# Mutating a nanobody against ribosomal protein uL14

A lone histidine is the only aromatic residue in a patch of strands and loops on uL14, a large ribosomal subunit protein from Neorickettsia sennetsu. That protein is our target, and the binder is a nanobody. Every structure and outcome here is computed, and none is measured.

The target sequence: MIKKETVLDVADNSGARKVLCIGISGSKKTASIGDVITVSVKKCIPVGKVSAGSIHRAVVVRVKKRSSSSIVVFGDNAVVLLNKQNEMIGTRVFGPTDSLLRRNKGFAKISSLSQEVFQ

The starting nanobody: EVQLVESGGGLVQPGRSLTLSCAASGFDVSEDWMGWYRQAPGKQRELVAAIDDEEAFYIDSVRGRFTISRDNAKNSIYLQMNSLRPEDTALYYCARNYESSSTGIYRIYWGQGTQVTVSS

Backbone model:
């Protein structure tokens, strides 16, 4: 279950490693795979595209608990970071992603950058 | 030259209010995510509130008590802090979250900070 103050892993090559959820779009109190959240970077590599403390929108790509619309359970909670144009900051998605992202309007690009998609 | 100058900090009693101001120059505050961060003694700097064109975000410990706002005409960002508590004591920083469209690199520009001390 992803809610405000949840720390998540980053599944892209933006340079961010850990982010903190500071907000969830759409009047929701929790976020599932495919939801957009607002995050603040907590840990990052020194030479990446982002800095500790920077604020981004992000898409949830893995959830440790199974969502009601997914048959796949992941071992972590993970996001990919977006720029102001709602495009990925990174160019690669690491680890598995749920095929539900491919079906969602506007998120098919995330699935296409993943090397492994379940289903 | 990008500059961020915070003001409005001070020593106040619990339950009182303060307004922090951040005057920006060298860029338009309307074009980037802007944020207020704080660093309490012995702790890491943490985001308190953030604002962009569409909405404001707050950490749970300040929600309902703090309000971030933007005045584009004055090129300034504000933090209205009500019902102040001793745990709000910290050095408060204004920050610009800049994204370079040509390189895709994000850079944070920090102000010098303004001290807020809440004690009786």
């Amino acid at each position: 279950m992803i809610k405000k103050e949840t720390v998540l892993d980053v599944a892209d090559n933006s340079g961010a490693r850990k982010v903190l959820c500071i907000g969830i779009s759409g009047s929701k109190k929790t976020a599932s795979i495919g939801d957009v959240i607002t995050v603040s970077v907590k840990k990052c590599i020194p030479v990446g595209k982002v800095s500790a403390g920077s604020i981004h929108r992000a898409v949830v790509v893995r959830v440790k608990k199974r969502s009601s619309s997914s048959i796949v359970v992941f071992g972590d909670n993970a996001v990919v970071l977006l720029n102001k144009q709602n495009e990925m900051i990174g160019t690669r998605v690491f680890g598995p992603t749920d095929s539900l992202l491919r079906r969602n309007k506007g998120f098919a690009k995330i699935s296409s950058l993943s090397q492994e998609v379940f289903q | 030259e990008v500059q961020l100058v915070e003001s409005g900090g001070g020593l106040v009693q619990p339950g009182r209010s303060l307004t922090l101001s951040c005057a920006a120059s060298g860029f338009d505050v309307s074009e980037d995510w802007m944020g207020w961060y704080r660093q309490a003694p012995g702790k890491q700097r943490e985001l308190v509130a953030a604002i962009d064109d569409e909405e404001a975000f707050y950490i749970d410990s300040v929600r309902g008590r703090f309000t971030i706002s933007r005045d584009n005409a004055k090129n300034s960002i504000y933090l209205q802090m009500n019902s102040l508590r001793p745990e709000d004591t910290a050095l408060y920083y204004c920050a610009r979250n800049y994204e370079s469209s040509s390189t895709g690199i994000y850079r944070i520009y920090w102000g010098q900070g303004t001290q807020v001390t809440v004690s009786s």

Numbering runs sequentially along each chain and follows no antibody scheme. Each mutant is built on, and compared with, the best design so far, called the template. The first template is the starting nanobody, which cannot be placed reliably on the target.

## Phe57Thr, Ile59His and Asn97Phe

Do threonine in place of Phe57, histidine in place of Ile59 and phenylalanine in place of Asn97 help or harm binding? They are predicted to harm it. These mutations fall in the binding loops CDR2 and CDR3, but neither design has a trustworthy pose, so contacts cannot explain the decline.

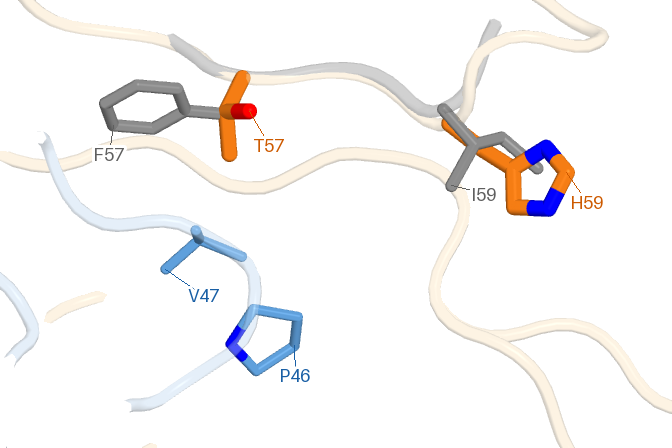
Phe57Thr and Ile59His near target Pro46 and Val47, with the old binder laid onto the new pose (old side chains gray, new ones orange, target residues blue). The close-ups each come from a single predicted structure, whose polar contacts are dashed; a bond that most other predictions lack is treated as absent in the text.

## Trp33Val, Asn97Thr and Ile108Tyr

How do valine in place of Trp33, threonine in place of Asn97 and tyrosine in place of Ile108 affect the bound state? Its predicted stability is about the same. A pose does emerge: Val33 in CDR1 rests on target Ile55, Thr97 hydrogen-bonds to that residue's backbone, and Tyr108 lies against target Gly53 and Ser54. These contacts bring no clear advantage, so the template stays.

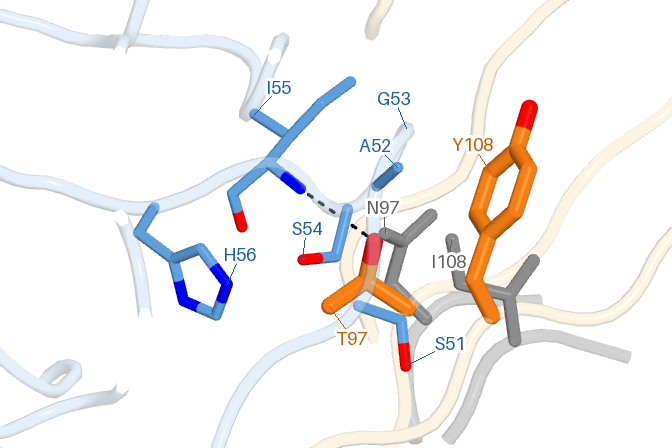
Ile108Tyr and Asn97Thr beside the target stretch from Ser51 to His56.

## Glu55Leu, Gly104Ile and Tyr106Gly

With leucine in place of Glu55, isoleucine in place of Gly104 and glycine in place of Tyr106, does the mutant match, exceed or fall short of the template? Its predicted binding falls short. CDR2 loses a charge and CDR3 an aromatic ring, but without a dependable pose the cause remains open.

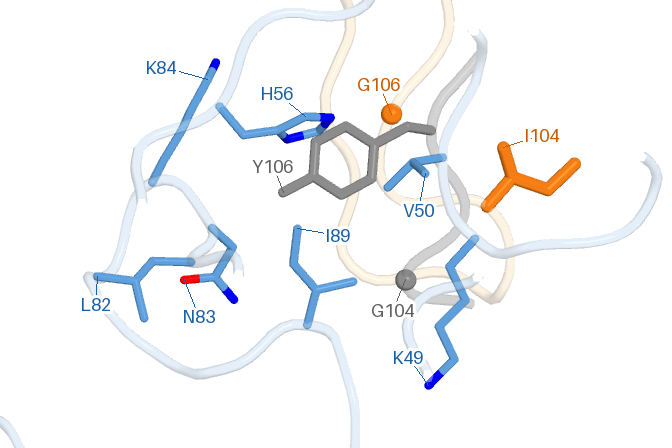
Tyr106Gly and Gly104Ile, with target residues including Lys49, Val50, His56 and Ile89.

## Asp32Glu, Ala50Lys and Tyr106Arg

Are glutamate in place of Asp32, lysine in place of Ala50 and arginine in place of Tyr106 expected to raise affinity? No, a decrease is expected. Each binding loop receives a long, charged side chain, and the nanobody's placement is still too uncertain to interpret.

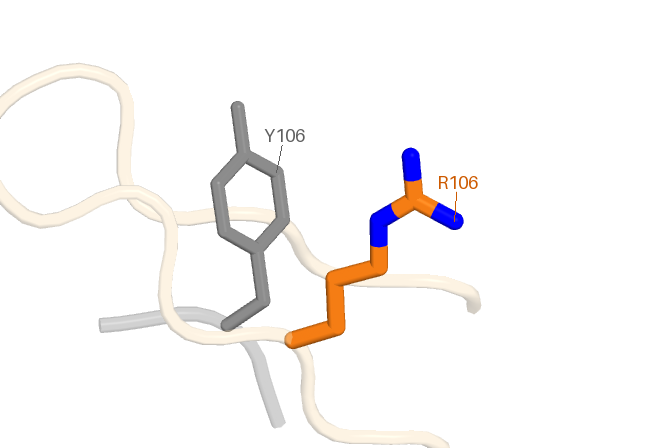
Tyr106Arg, with the old binder laid onto the new pose and no target residue close enough to draw.

## Arg107Asp

Does aspartate in place of Arg107 help or harm binding? It is predicted to help greatly. The nanobody now takes a defined pose, with Asp107 in CDR3 hydrogen-bonding to target Ser51.

A short hydrogen-bond acceptor plausibly suits that serine, and a negative charge may suit a target loop that also carries Lys49. With no reliable earlier pose to compare, this remains an inference. The mutant becomes the template.

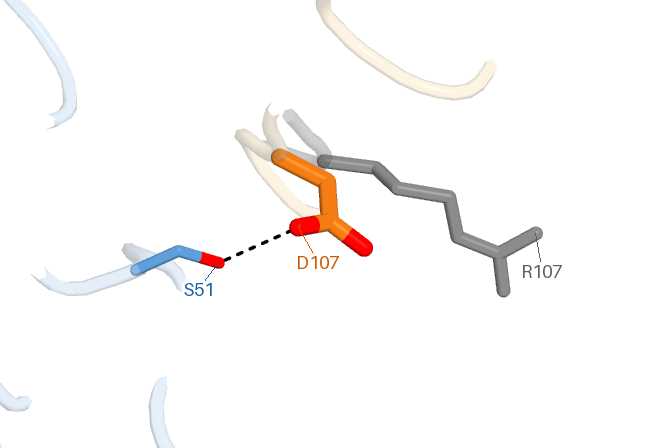
Arg107Asp beside target Ser51.

## Trp33Ile, Ser100Asp and Ile108Val

What do isoleucine in place of Trp33, aspartate in place of Ser100 and valine in place of Ile108 do to the bound state? They are predicted to stabilise it. Where Trp33 lies against target Thr38 and Ile55, Ile33 meets Ile55 and Lys84, and the binder's Asp52 gains a salt bridge to that lysine.

Val108 keeps the contact with target Gly53 and Ser54, while position 100 has no lasting partner before or after. The smaller residue at 33 may make room for the bridge, though its effect is not isolated. All three mutations carry forward.

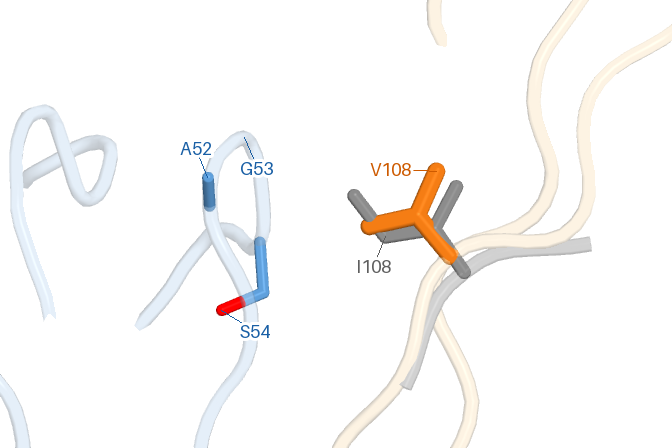
Ile108Val beside target Ala52, Gly53 and Ser54.

## Phe57Val, Asn97Phe and Asp107Gln

How does binding compare with the template's given valine in place of Phe57, phenylalanine in place of Asn97 and glutamine in place of Asp107? It is predicted to fall far short. The pose shifts, and position 57 leaves target Gly23 and Thr38 for Lys4 and Glu5, keeping Ile22. The hydrogen bonds from Asn97 to the backbone of target Ile55 and from Asp107 to target Ser51 disappear, as does the Asp52 salt bridge.

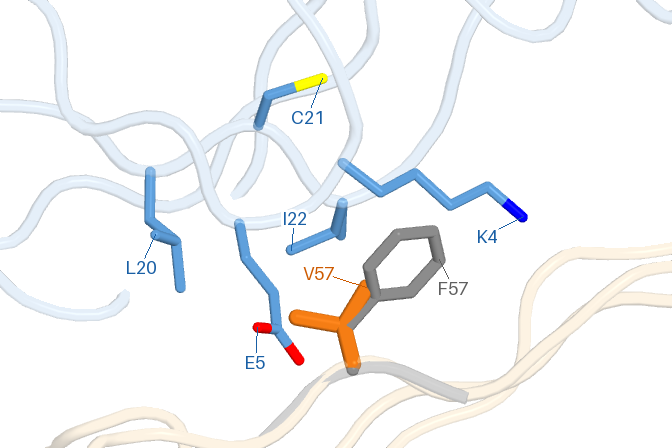
Phe57Val near target Lys4, Glu5 and Ile22, with the old binder laid onto the new pose.

## Ile105Gly, Tyr106Asn and Val108Ile

Should affinity rise with glycine in place of Ile105, asparagine in place of Tyr106 and isoleucine in place of Val108? No, a large drop is expected. The template's Tyr106 nestles against target Val50, His56 and Ile89 while pairing backbone to backbone with Lys49 and Ser51. Asn106 loses the Ile89 and Ser51 contacts, suggesting that the ring helps seat CDR3. New salt bridges elsewhere do not compensate.

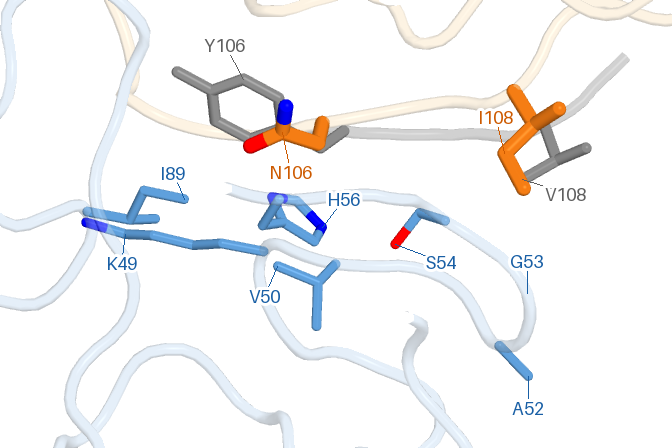
Tyr106Asn and Val108Ile, with target residues including Val50, Gly53, His56 and Ile89.

## Ile33Tyr

Does tyrosine in place of Ile33 help or harm binding? It harms predicted binding. Tyrosine still reaches target Ile55 and Lys84, but the binder's Asp52 loses its bridge to Lys84 and its Leu47 loses contact with Ile55. In this setting, the larger ring seems to disturb its neighbours.

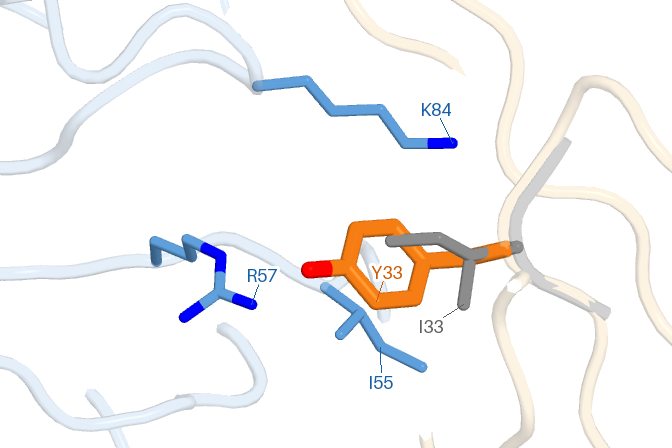
Ile33Tyr among target Ile55, Arg57 and Lys84.

## Phe57Arg, Asn97Pro and Ile105Thr

How does the bound state respond to arginine in place of Phe57, proline in place of Asn97 and threonine in place of Ile105? It is predicted to be strongly destabilised, and no credible pose remains. Arginine brings charge to the spot where Phe57 covers target Ile22, Gly23 and Thr38, and proline cannot reproduce Asn97's hydrogen bond. Either could contribute.

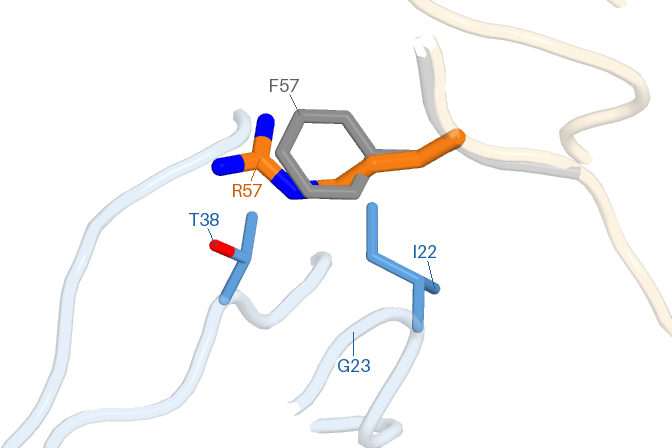
Phe57Arg near target Ile22, Gly23 and Thr38, with the mutant laid onto the template's pose.

## Phe57Tyr, Tyr58Gly and Tyr106Asp

With tyrosine in place of Phe57, glycine in place of Tyr58 and aspartate in place of Tyr106, does the mutant match, beat or trail the template? It trails far behind in predicted binding and cannot be placed with confidence. Tyr58 only grazes target Ile22, so altering the well-packed rings at 57 and 106 seems the likelier cause, although glycine could also loosen CDR2.

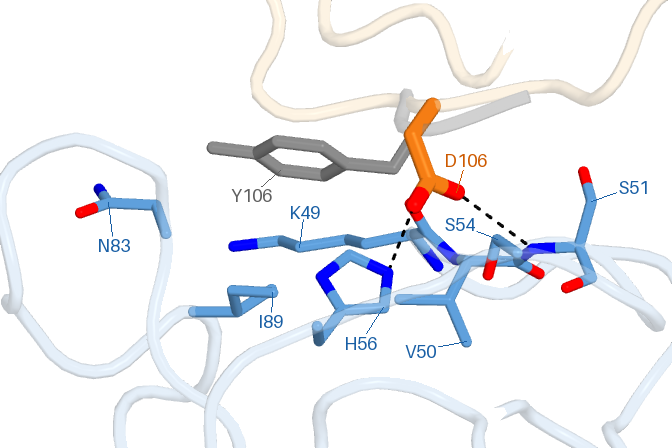
Tyr106Asp, with target residues including Val50, Ser51, His56 and Ile89.

## Ile33Tyr, Asp107Arg and Val108Ile

Are tyrosine in place of Ile33, arginine in place of Asp107 and isoleucine in place of Val108 expected to increase affinity? No, little change is expected. Positions 33 and 108 keep their partners, Arg107 merely brushes target Ser51, and Ile105 settles against target Lys49.

This is surprising, since the single mutations favour both Ile33 and Asp107. The Asp52 bridge survives here, which may help, but the contacts do not fully explain the result. The template is unchanged.

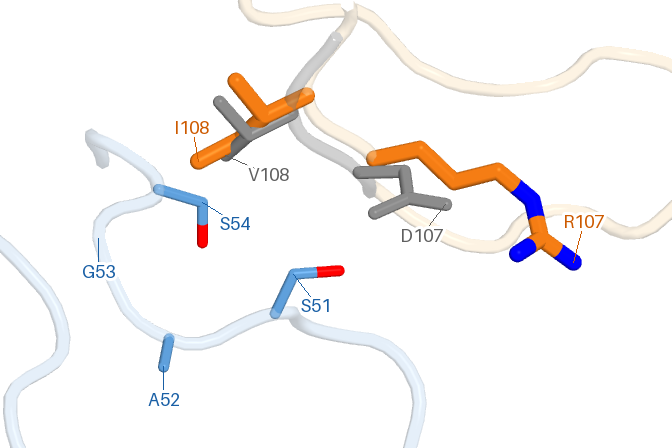
Val108Ile and Asp107Arg along target Ser51 to Ser54.

## Ile33Met, Ile59Val and Ile105Tyr

Do methionine in place of Ile33, valine in place of Ile59 and tyrosine in place of Ile105 help or harm binding? They are predicted to harm it badly. Tyr105 sits closer to target Gly48 and Lys49 than isoleucine does, but Tyr106 and Asp107 each lose a hydrogen bond to target Ser51, perhaps because the added bulk displaces CDR3. Met33 no longer rests on target Lys84, the Asp52 bridge breaks, and position 59 still only skims target Glu5.

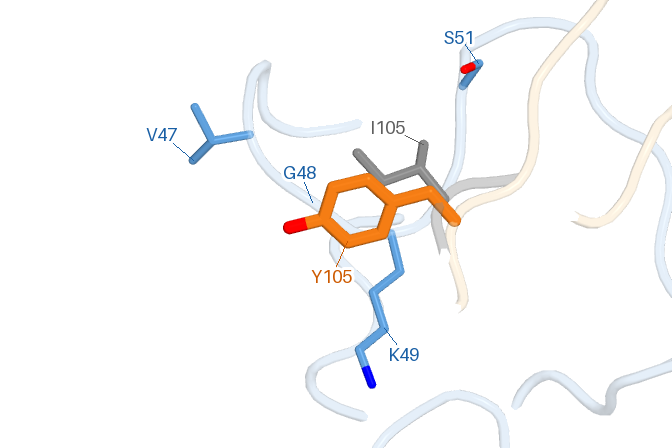
Ile105Tyr beside target Val47, Gly48, Lys49 and Ser51.

## Ile33Phe, Tyr106Ser and Val108Thr

What happens to the bound state with phenylalanine in place of Ile33, serine in place of Tyr106 and threonine in place of Val108? Its modelled stability drops sharply. Ser106 hydrogen-bonds to target His56, and Thr108 to target Ser51 and Ser54, but the tyrosine's packing and Asp52's bridge to target Lys84 are gone. New polar contacts appear to be a poor exchange for them.

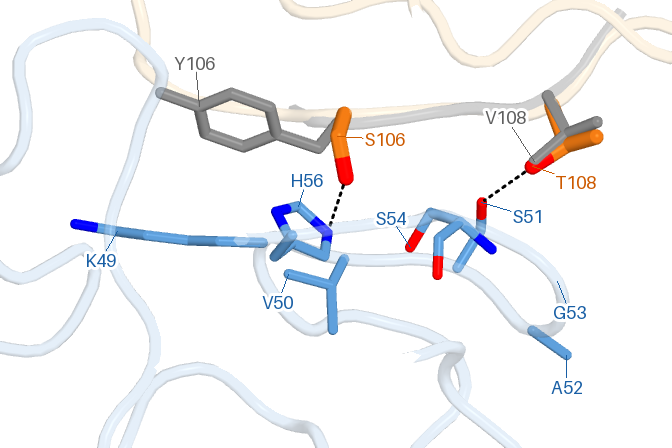
Tyr106Ser and Val108Thr, with target residues including Ser51, Ser54 and His56.

## Asn97Asp, Glu99Asp and Val108Ile

Where does the mutant with aspartate in place of both Asn97 and Glu99, and isoleucine in place of Val108, stand against the template? Its predicted binding is far weaker, and its pose is uncertain. Glu99 has no regular target partner and Ile108 is tolerated in other designs, so suspicion falls on position 97. Aspartate lacks the amide that lets asparagine donate a hydrogen bond to the target backbone.

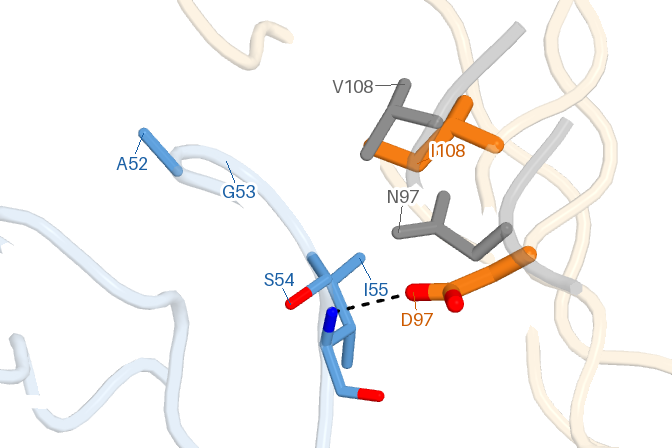
Asn97Asp and Val108Ile along target Ala52 to Ile55.

## Asp28Thr, Asp53Gly and Ala56Leu

Should threonine in place of Asp28, glycine in place of Asp53 and leucine in place of Ala56 raise affinity? Yes, an increase is expected. None of the new residues holds a steady contact, and Asp53's faint touch on target Lys84 is lost. The benefit may be indirect: target Lys4 gains a hydrogen bond from the backbone of the binder's Tyr58 and a salt bridge with its Asp60. All three mutations join the template.

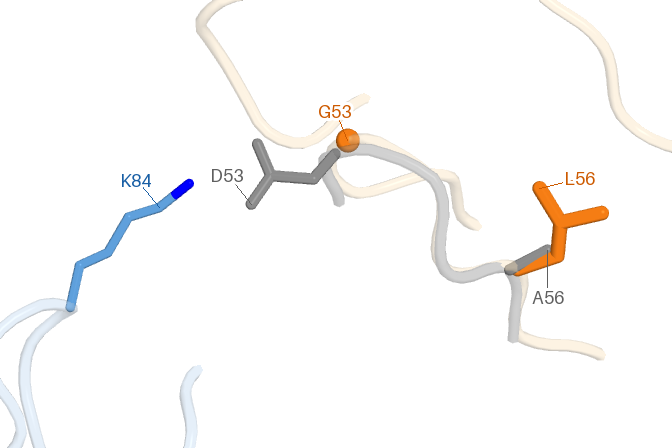
Asp53Gly and Ala56Leu, shown with target Lys84.

## Asp52Gln, Phe57Trp and Ile105His

Do glutamine in place of Asp52, tryptophan in place of Phe57 and histidine in place of Ile105 help or harm binding? They are predicted to harm it severely. Neutral Gln52 cannot form the salt bridge to target Lys84, and Trp57 keeps target Ile22 and Thr38 but loses Gly23. His105 makes only glancing contact with target Lys49, and Asp107 lets go of target Ser51. The blame could be shared.

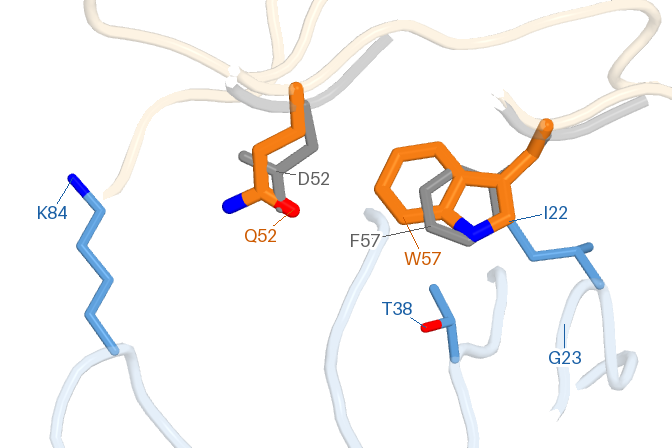
Phe57Trp and Asp52Gln with target Ile22, Gly23, Thr38 and Lys84.

## The resulting design

The best design carries Asp28Thr, Trp33Ile, Asp53Gly, Ala56Leu, Ser100Asp, Arg107Asp and Ile108Val. Its predicted binding is far better than the starting nanobody's, and its interface is modelled with confidence.

Its sequence: EVQLVESGGGLVQPGRSLTLSCAASGFTVSEDIMGWYRQAPGKQRELVAAIDGEELFYIDSVRGRFTISRDNAKNSIYLQMNSLRPEDTALYYCARNYEDSSTGIYDVYWGQGTQVTVSS

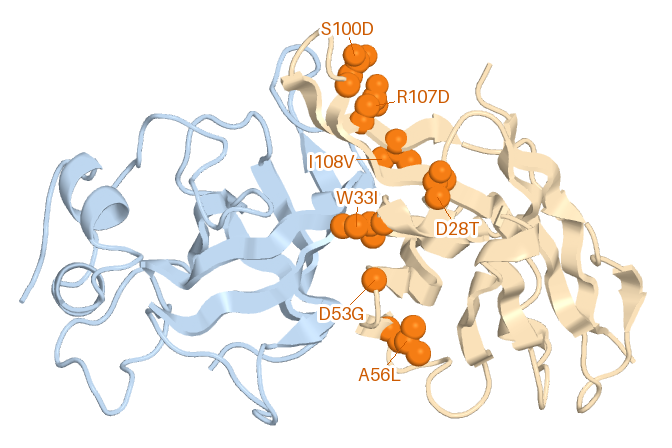
The whole final complex, with the target pale blue, the binder pale orange and side chains that differ from the start as orange spheres.

## What this target wants from a binder

The predictions favour a CDR3 that follows the target from Lys49 to His56. Tyrosine at 106 supplies backbone pairing and a ring against target Val50, His56 and Ile89. Asparagine at 97 bonds to the backbone of target Ile55, and aliphatic residues suit 105 and 108. Aspartate at 107 reaches target Ser51, though its advantage depends on the surrounding sequence.

Elsewhere, they favour phenylalanine at 57 over target Ile22, Gly23 and Thr38, isoleucine at 33 against target Ile55, and aspartates at 52 and 60 facing target Lys84 and Lys4. The binder's framework adds packing through Tyr37 and Leu47.

They argue against breaking the Asp52 bridge to target Lys84, since every mutant that loses it fares worse. Replacing Phe57, Ile105 or Tyr106, or putting phenylalanine, proline or aspartate at 97, also looks risky, although these mutations only ever appear alongside others.